The starting design was a nanobody of 113 residues, and it had no well-defined way of sitting on its target, a PadR family transcriptional regulator from an Acidobacteriota bacterium. All structures and effects on binding described here were inferred by computation, not observed in experiments.

Target sequence: MARSLLTDFELMILLATLRVGEGAYGVAIAREIERTGGRRVVLGAVYTALDRLERNGLVTSTVGEPTAERGGRAKRIFEVTPVGVRAVRSTQNALVSLWTGLPELKGAPS

Starting nanobody: DVQLVESGGGLVQPGGSLRLSCAASESIFRNNAMAWYRQGPGEQRELVAVINSYGIIDYADSVKGRFTISRDNAKNMVYLLMSNLRPEDTAVYYCNRLPDGPWGQGTQVTVSS

Modelled complex:
Amino acid sequence: MARSLLTDFELMILLATLRVGEGAYGVAIAREIERTGGRRVVLGAVYTALDRLERNGLVTSTVGEPTAERGGRAKRIFEVTPVGVRAVRSTQNALVSLWTGLPELKGAPS
Amino acid sequence: DVQLVESGGGLVQPGGSLRLSCAASESIFRNNAMAWYRQGPGEQRELVAVINSYGIIDYADSVKGRFTISRDNAKNMVYLLMSNLRPEDTAVYYCNRLPDGPWGQGTQVTVSS
């Protein structure tokens, strides 16, 4: 069976989760994607993707401590697993391999 | 009702090979990590190999280099190719989705001279 690459959204979610680091919850992940991508992300879509990623072992989640920020409610904290890191690397390597050596992507002359 | 059916077990000499098959319903198989487990005499069921829907694979240390898990998404099939079999591989082998799912009857693998 051929391996499937991550979708662009799945890749962004995993990278954002890694960048947020300790205590990565859905809103923080969504904010990180928006910060770098310059567009809004639907929080429901982030959780849908995270659920599939978790079913496939790329992330894990735990229930974190309640905070005043969330009205005292606990939140799901996500962590990228070693399997998730390998999936990011595989997708990244495939993209870089396709990118490298394309004259059309060199600096812009006039 | 939706089922898992394991097959391909049998009696084999040490050093031999077997290929196990698992037919799963679409609802169990699609977009899920699939795994092989085994339960030896008087032992708890243990995880042997996992293949997720992205094709990423992990093995128990005891079977690394000897066993190969694969999946056929078009047929909703999972396979376990077992090579260089040892008496300690004797067990009933089960297929399932992660993190949990229904259990089939399993397929018996017996390795003895």

Residues are numbered consecutively along each chain, without an antibody numbering scheme. Each variant was made from, and compared with, the best design at that point, called the parent sequence.

## Variant 1: positions 56 and 57

In CDR2, the second of the nanobody's three binding loops, isoleucine 56 was changed to serine and isoleucine 57 to phenylalanine. With the parent's placement uncertain, neither had an identifiable partner. The pair was predicted to be harmful. The variant could not be placed reliably either, so no contact explained the result.

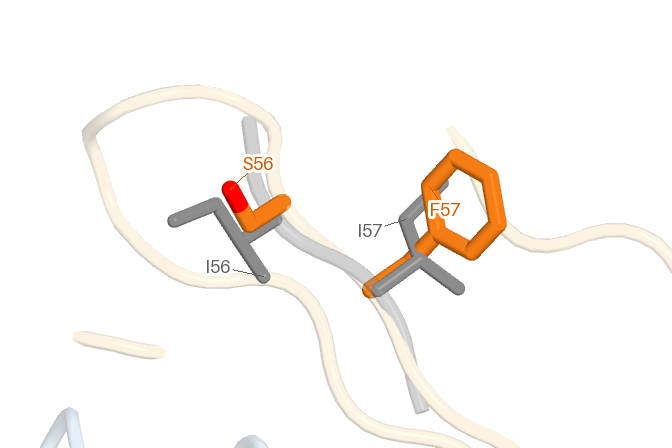
Isoleucine 56 to serine and isoleucine 57 to phenylalanine, with the parent laid onto the variant's pose, old side chains gray and new ones orange; target residues, blue elsewhere, are too distant to be drawn. These views use one predicted model apiece and draw its polar contacts as dashes; a bond that most other predictions lack is treated as absent in the text.

## Variant 2: position 54

Tyrosine 54 to leucine replaced an aromatic CDR2 side chain, which had no dependable contacts, with a smaller aliphatic one. This mutation was predicted to be harmful. The complex remained ill-defined, leaving the cause open.

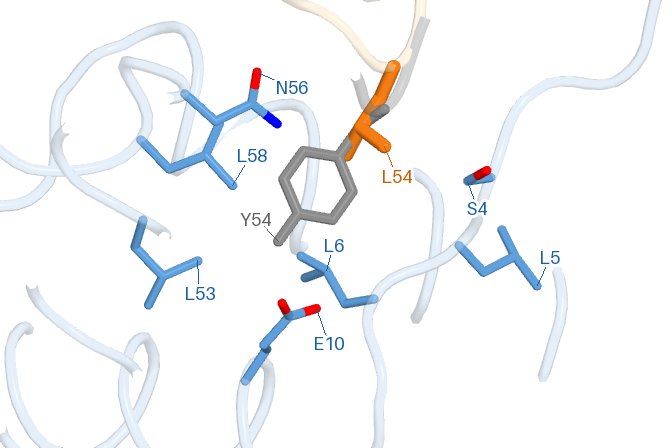
Tyrosine 54 to leucine, with target residues including Leu6, Glu10 and Leu58.

## Variant 3: positions 31 and 55

Asparagine 31 to arginine added a positive charge to CDR1, while glycine 55 to tryptophan added bulk to CDR2. Together they were predicted to be harmful. Replacing glycine can restrict a loop's backbone, but there was no trustworthy pose, before or after, to support that explanation.

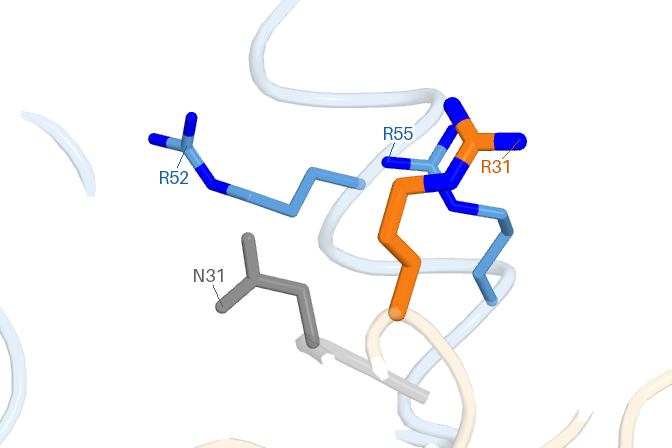
Asparagine 31 to arginine, with the target's Arg52 and Arg55.

## Variant 4: positions 54 and 98

Tyrosine 54 to methionine removed a ring from CDR2, and leucine 98 to tyrosine added one to CDR3. Neither old residue had an established partner. The prediction was that the combination would be harmful. The nanobody still lacked a settled position, and the two effects could not be separated.

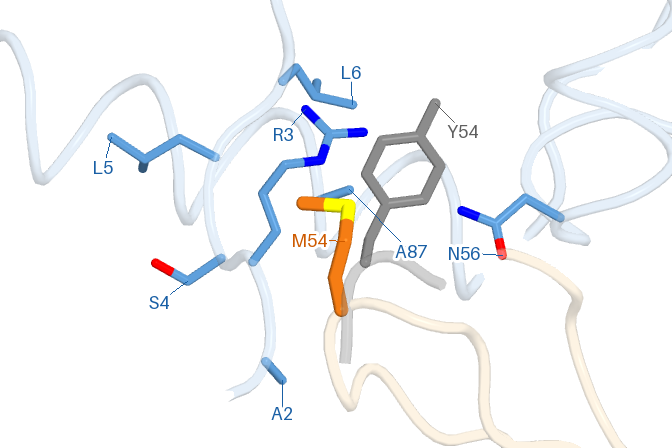
Tyrosine 54 to methionine, with target residues including Ser4, Leu6 and Asn56.

## Variant 5: position 54

Tyrosine 54 to phenylalanine kept the ring and removed only its hydroxyl group. The change was predicted to be harmful. This hinted that the hydroxyl mattered, although the models were too uncertain to identify a partner for it.

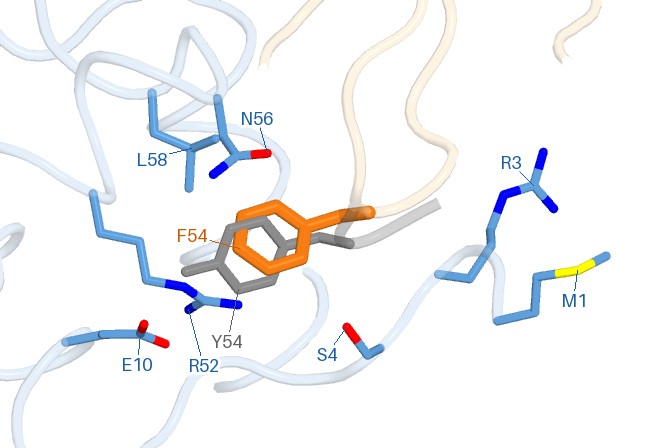
Tyrosine 54 to phenylalanine, with target residues including Ser4, Glu10 and Leu58.

## Variant 6: position 33

Alanine 33 to asparagine put a larger, polar side chain at a CDR1 position with no assignable contacts. It was predicted to be harmful, for reasons the unresolved interface did not reveal.

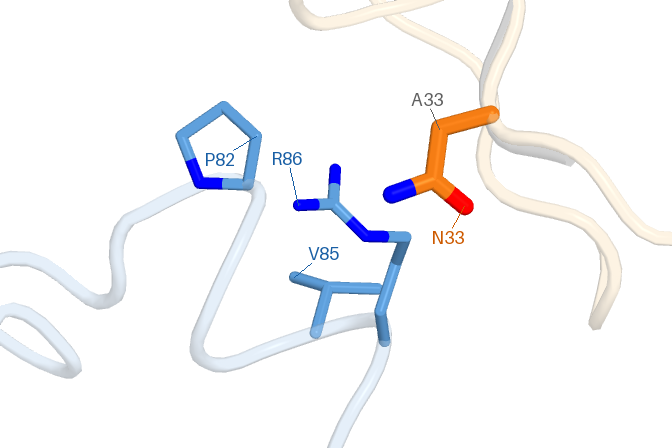
Alanine 33 to asparagine, with the parent laid onto the variant's pose beside the target's Pro82, Val85 and Arg86.

## Variant 7: positions 31 and 33

Asparagine 31 to proline and alanine 33 to leucine brought a backbone constraint and hydrophobic bulk into CDR1. These mutations were predicted to be harmful. Neither model offered contacts reliable enough to say why, and the starting design remained the parent sequence.

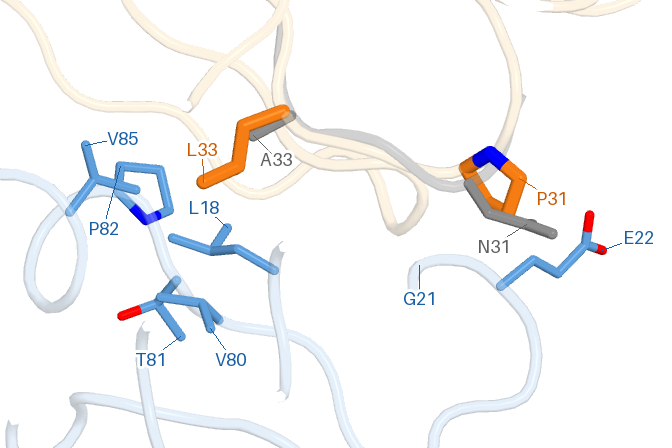
Asparagine 31 to proline and alanine 33 to leucine, with the parent laid onto the variant's pose near target residues including Leu18, Val80 and Pro82.

## Variant 8: position 99

Proline 99 to lysine exchanged a rigid CDR3 residue, with no defined partner, for a flexible, positively charged one. The mutation was predicted to be very helpful, and the variant became the parent sequence.

The nanobody now had a definite modelled position, with CDR1 beside the target's Arg55 and Asn56 and CDR2 reaching its N-terminal segment. Lys99 itself only grazed the target's Glu54. Their opposite charges may have helped, but so light a contact hardly explained the size of the gain. Removing proline may also have let CDR3 adopt a more suitable shape.

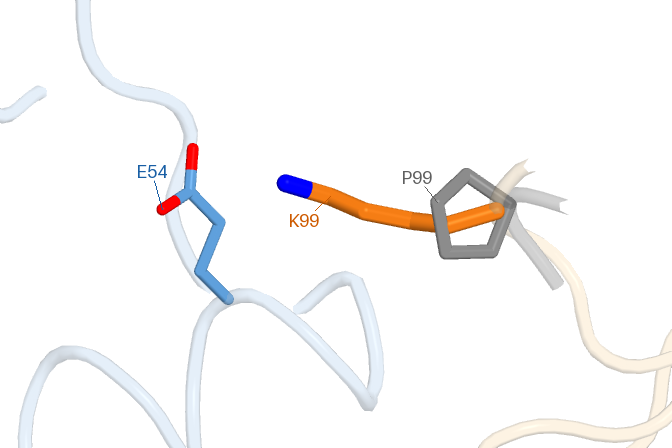
Proline 99 to lysine, with the target's Glu54.

## Variant 9: positions 54 and 55

This variant combined tyrosine 54 to alanine with glycine 55 to lysine. In the parent, Tyr54 lay against the target's Leu6, Glu10, Asn56 and Leu58, hydrogen-bonded to Glu10, and paired its backbone with that of target Ser4. The binder's Gly55 just brushed target Arg3.

The pair was predicted to be very harmful. Ala54 made only a backbone hydrogen bond to target Arg3, and Lys55 pressed its positive charge close to that same arginine. CDR1 lost hydrogen bonds to the target's Arg55 and Asn56, and the binder's framework residue Arg71 left target Met1. Both the missing ring and charge repulsion were plausible causes.

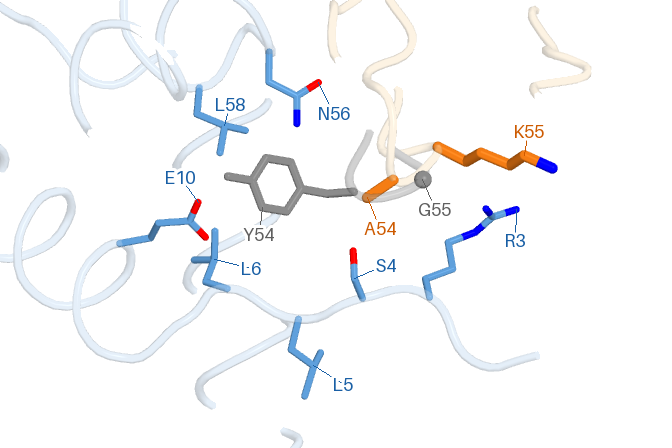
Tyrosine 54 to alanine and glycine 55 to lysine, with target residues including Arg3, Leu6 and Glu10.

## Variant 10: positions 56 and 58

Isoleucine 56 was changed to tyrosine and aspartate 58 to glutamate. Both faced a target helix, where Ile56 rested on Val83 and Ala87 and Asp58 formed a salt bridge with Arg86.

The combination was predicted to be helpful, and both mutations were carried forward. Tyr56 kept the old contacts and also reached the target's Arg3 and Arg86. Glu58, longer by one methylene group, preserved the salt bridge while touching target Val83. Broader coverage of the helix probably accounted for the gain, though neither mutation could be credited alone.

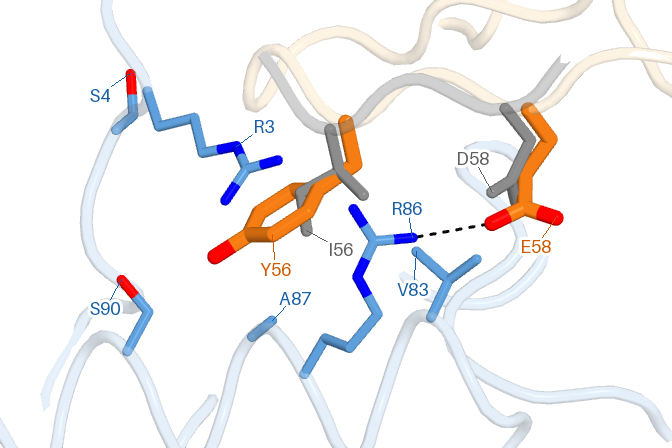
Isoleucine 56 to tyrosine and aspartate 58 to glutamate, with target residues including Arg3, Val83, Arg86 and Ala87.

## Variant 11: positions 58 and 99

Glutamate 58 to arginine reversed one charge, while lysine 99 to arginine preserved another. In the parent, both residues formed salt bridges, Glu58 with target Arg86 and Lys99 with target Glu54.

The predicted effect was very harmful, and the nanobody no longer had a reliable placement. Repulsion between the new Arg58 and the target's Arg86 was a reasonable suspicion, but the change at position 99 could also have contributed.

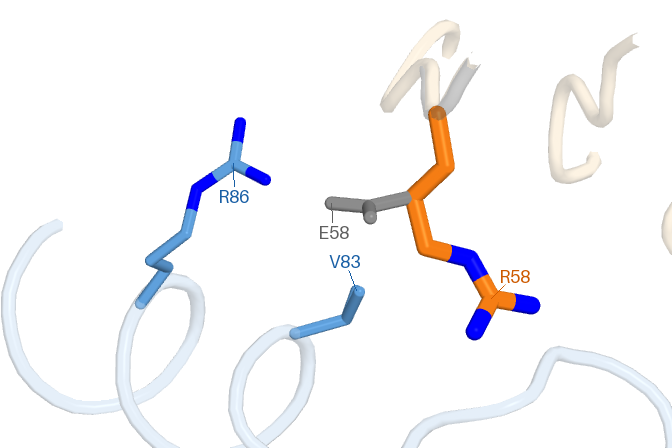
Glutamate 58 to arginine, with the variant laid onto the parent's pose beside the target's Val83 and Arg86.

## Variant 12: positions 54 and 56

Tyrosine 54 was changed to glutamate and tyrosine 56 to valine. The former had occupied the patch around the target's Leu6 and Glu10, and the latter had spanned its Arg3, Val83, Arg86 and Ala87.

Together the mutations were predicted to be very harmful. No dependable pose survived. Judging from the parent, the variant probably gave up much of its aromatic packing and brought a negative charge toward the target's acidic Glu10.

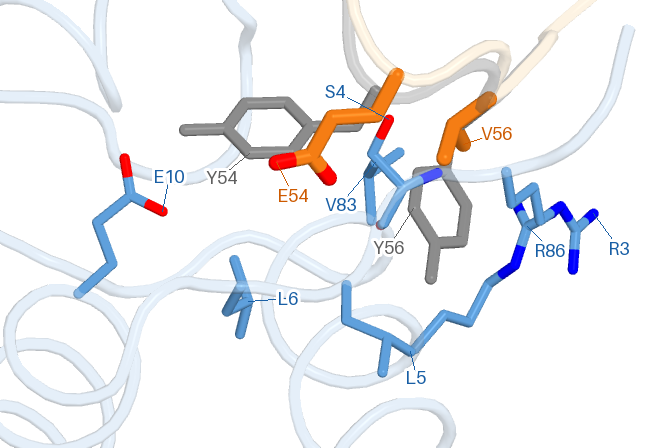
Tyrosine 54 to glutamate and tyrosine 56 to valine, laid onto the parent's pose near target residues including Leu6, Glu10, Val83 and Arg86.

## Variant 13: positions 31 and 100

Asparagine 31 to aspartate was paired with aspartate 100 to glycine. Asn31 had made a backbone hydrogen bond to the target's Asn56, whereas Asp100, in CDR3, had no lasting contact with the target.

This pair was predicted to be helpful, and both mutations entered the parent sequence. Asp31 retained the hydrogen bond and gained a salt bridge with target Arg52, while Gly100 also lacked a steady partner. Adding a complementary charge with little change of shape was the most visible explanation, but an effect of glycine on CDR3 could not be excluded.

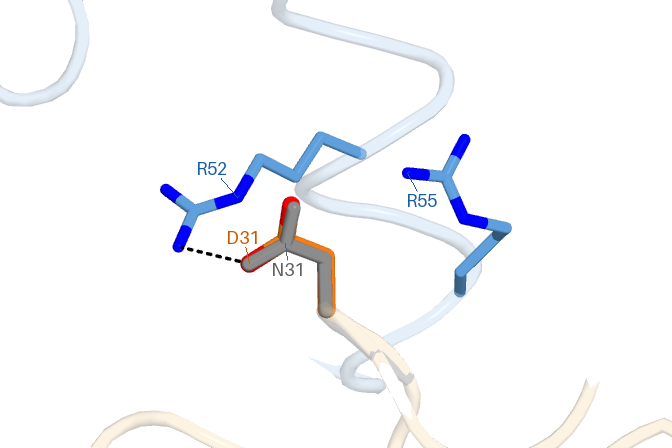
Asparagine 31 to aspartate, with the target's Arg52 and Arg55.

## Variant 14: position 56

Tyrosine 56 to alanine shortened the side chain that lay across the target's Arg3, Val83, Arg86 and Ala87 and, in this parent, hydrogen-bonded to its Ser90.

The mutation was predicted to be harmful. Ala56 managed only a glancing contact with target Val83. As a single change, it supported the inference that the tyrosine's reach along this helix was useful, without distinguishing the ring's contribution from the hydroxyl's.

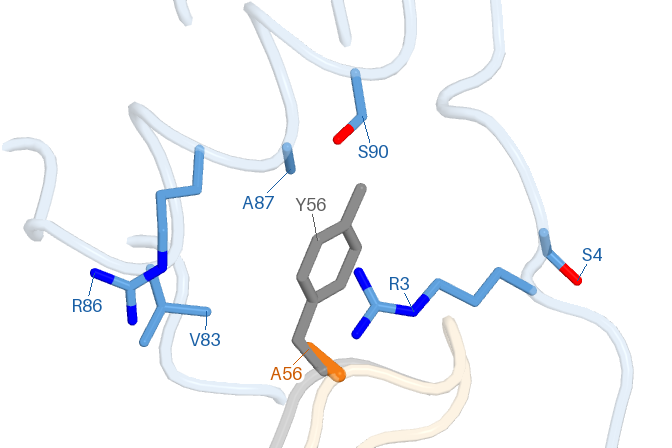
Tyrosine 56 to alanine, with target residues including Val83, Arg86, Ala87 and Ser90.

## Variant 15: position 54

Tyrosine 54 to lysine placed a positive charge where the tyrosine had hydrogen-bonded to the target's Glu10 and nestled against its Leu6, Asn56 and Leu58.

This was predicted to be very harmful. Lys54 did form a salt bridge with target Glu10, kept the contacts with Ser4 and Leu6, and hydrogen-bonded to the backbone of Leu5. However, packing against target Asn56 and Leu58 disappeared, as did the backbone hydrogen bond from the binder's Asp31. A well-matched charge apparently could not replace the broad surface of the ring.

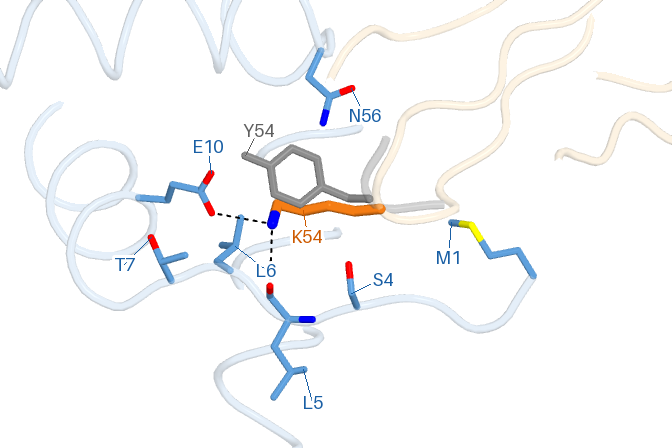
Tyrosine 54 to lysine, with target residues including Ser4, Leu5, Leu6 and Glu10.

## Variant 16: positions 33 and 58

Alanine 33 was changed to serine and glutamate 58 to tryptophan. Ala33 had sat against the target's Asn56, with its backbone hydrogen-bonded to that residue and to the backbone of Arg55. Glu58 had engaged the target's Val83 and Arg86.

The variant's mutations were predicted to be harmful. Ser33 hydrogen-bonded to the backbone of target Arg55 but lost Asn56, and Trp58 found no stable partner despite its size. Either the altered CDR1 fit or the missing salt bridge could have been responsible.

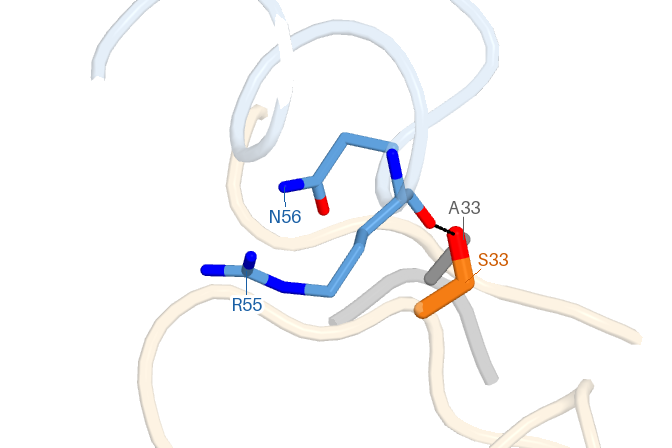
Alanine 33 to serine, with the target's Arg55 and Asn56.

## Variant 17: position 33

Alanine 33 to methionine lengthened the side chain at the same close approach to the target's Arg55 and Asn56. On its own, it was predicted to be very harmful.

Met33 still paired with the backbone of target Arg55 and touched Asn56, but lost its hydrogen bond to the latter. The effects spread to CDR2: Tyr54 gained contact with target Leu53 but lost its backbone bond to Ser4, and Tyr56 parted from target Arg3 and Ala87. The extra bulk probably shifted how the nanobody was seated.

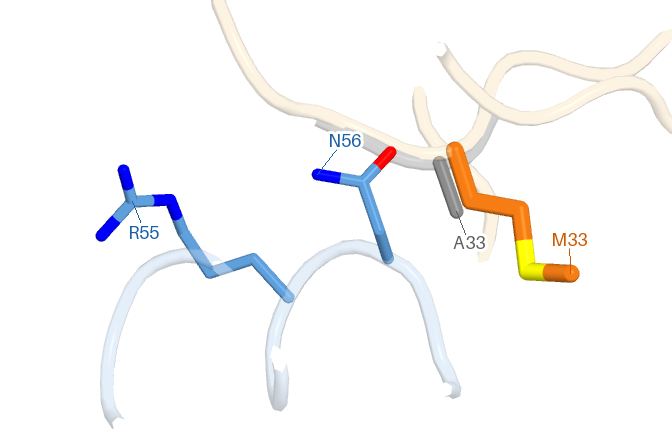
Alanine 33 to methionine, with the target's Arg55 and Asn56.

## Variant 18: positions 32 and 54

Asparagine 32 to valine and tyrosine 54 to isoleucine introduced branched hydrophobic side chains. Asn32 had hydrogen-bonded to target Arg55, and Tyr54 had filled the patch formed by the target's Leu6, Glu10, Asn56 and Leu58.

In combination they were predicted to be very harmful. Val32 touched target Arg55 without the hydrogen bond, Ile54 contacted only target Ser4, and the binder's Asp31 lost its bond to target Asn56. Hydrophobicity alone seemed insufficient where shape and polar groups had both been involved.

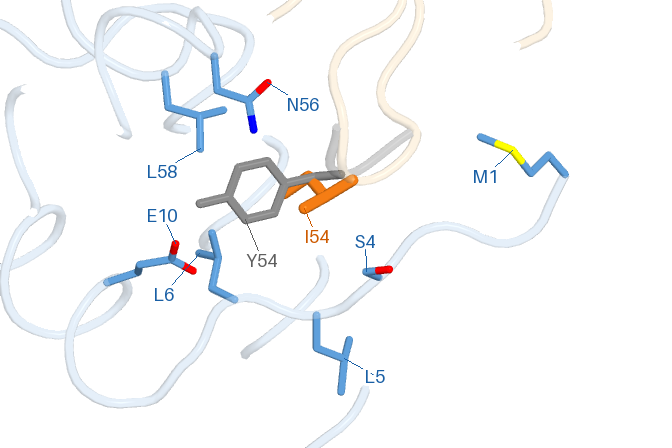
Tyrosine 54 to isoleucine, with target residues including Ser4, Leu6, Glu10 and Leu58.

## Variant 19: positions 58 and 99

Glutamate 58 was changed to phenylalanine and lysine 99 to arginine. Glu58 had touched the target's Val83 and paired with its Arg86, while Lys99 had lain against target Glu54 in a salt bridge.

These changes were predicted to be very harmful. Phe58 made no persistent contact, and Arg99 only skimmed target Glu54 despite keeping the positive charge. Losing the salt bridges probably mattered, although the share of each mutation was unknown.

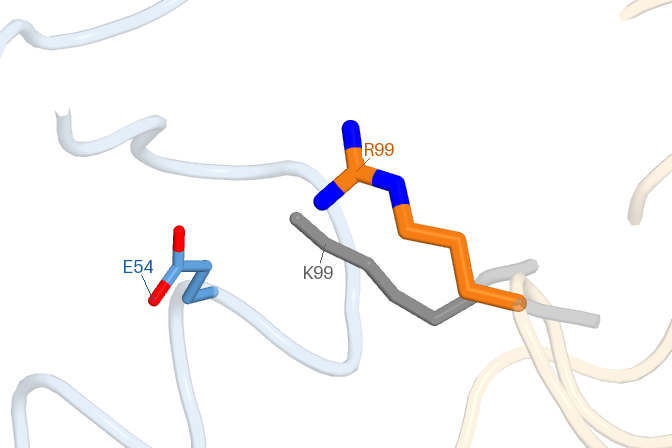
Lysine 99 to arginine, with the target's Glu54.

## The best design and what the predictions favor

Variant 13 was the best design overall, with a confidently modelled interface, and was predicted to be far better than the start. It carried asparagine 31 to aspartate, isoleucine 56 to tyrosine, aspartate 58 to glutamate, proline 99 to lysine and aspartate 100 to glycine.

Final nanobody: DVQLVESGGGLVQPGGSLRLSCAASESIFRDNAMAWYRQGPGEQRELVAVINSYGYIEYADSVKGRFTISRDNAKNMVYLLMSNLRPEDTAVYYCNRLKGGPWGQGTQVTVSS

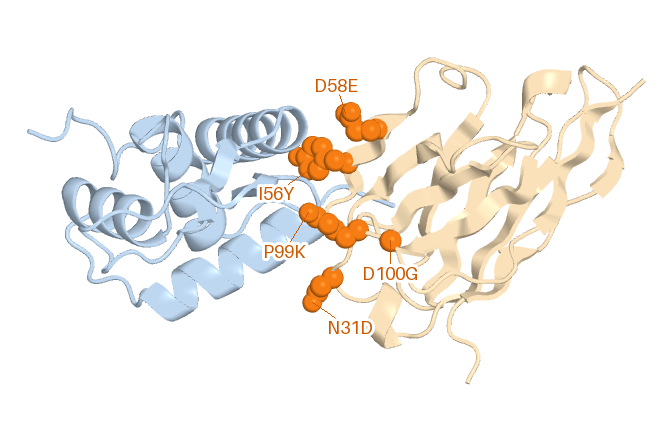
The whole final complex, with the target pale blue, the binder pale orange and side chains that differ from the start as orange spheres.

The predictions favor a binder that grips the target around Arg55 and Asn56 while reaching its N-terminal segment and the helix bearing Val83 to Ser90. In CDR2, they favor tyrosine at position 54, combining ring packing with a hydrogen bond to target Glu10, and another tyrosine at position 56 to cover the helix. In CDR1, they favor a small alanine at position 33 and, less certainly, a hydrogen-bonding asparagine at 32. The binder's Asn52 and Ser53 also hydrogen-bonded to target Asn56, and its Arg71 touched target Met1, but these positions were never varied.

Around this core, the predictions favor complementary charges: the binder's Asp31 facing target Arg52, Glu58 facing target Arg86, and Lys99 facing target Glu54. Of these, only the lysine was introduced on its own. They argue against replacing either tyrosine, adding bulk at position 33 or keeping proline at 99 and, on the evidence of paired mutations, against giving up the acidic side chain at 58 or placing a positive charge at 55 beside the target's Arg3.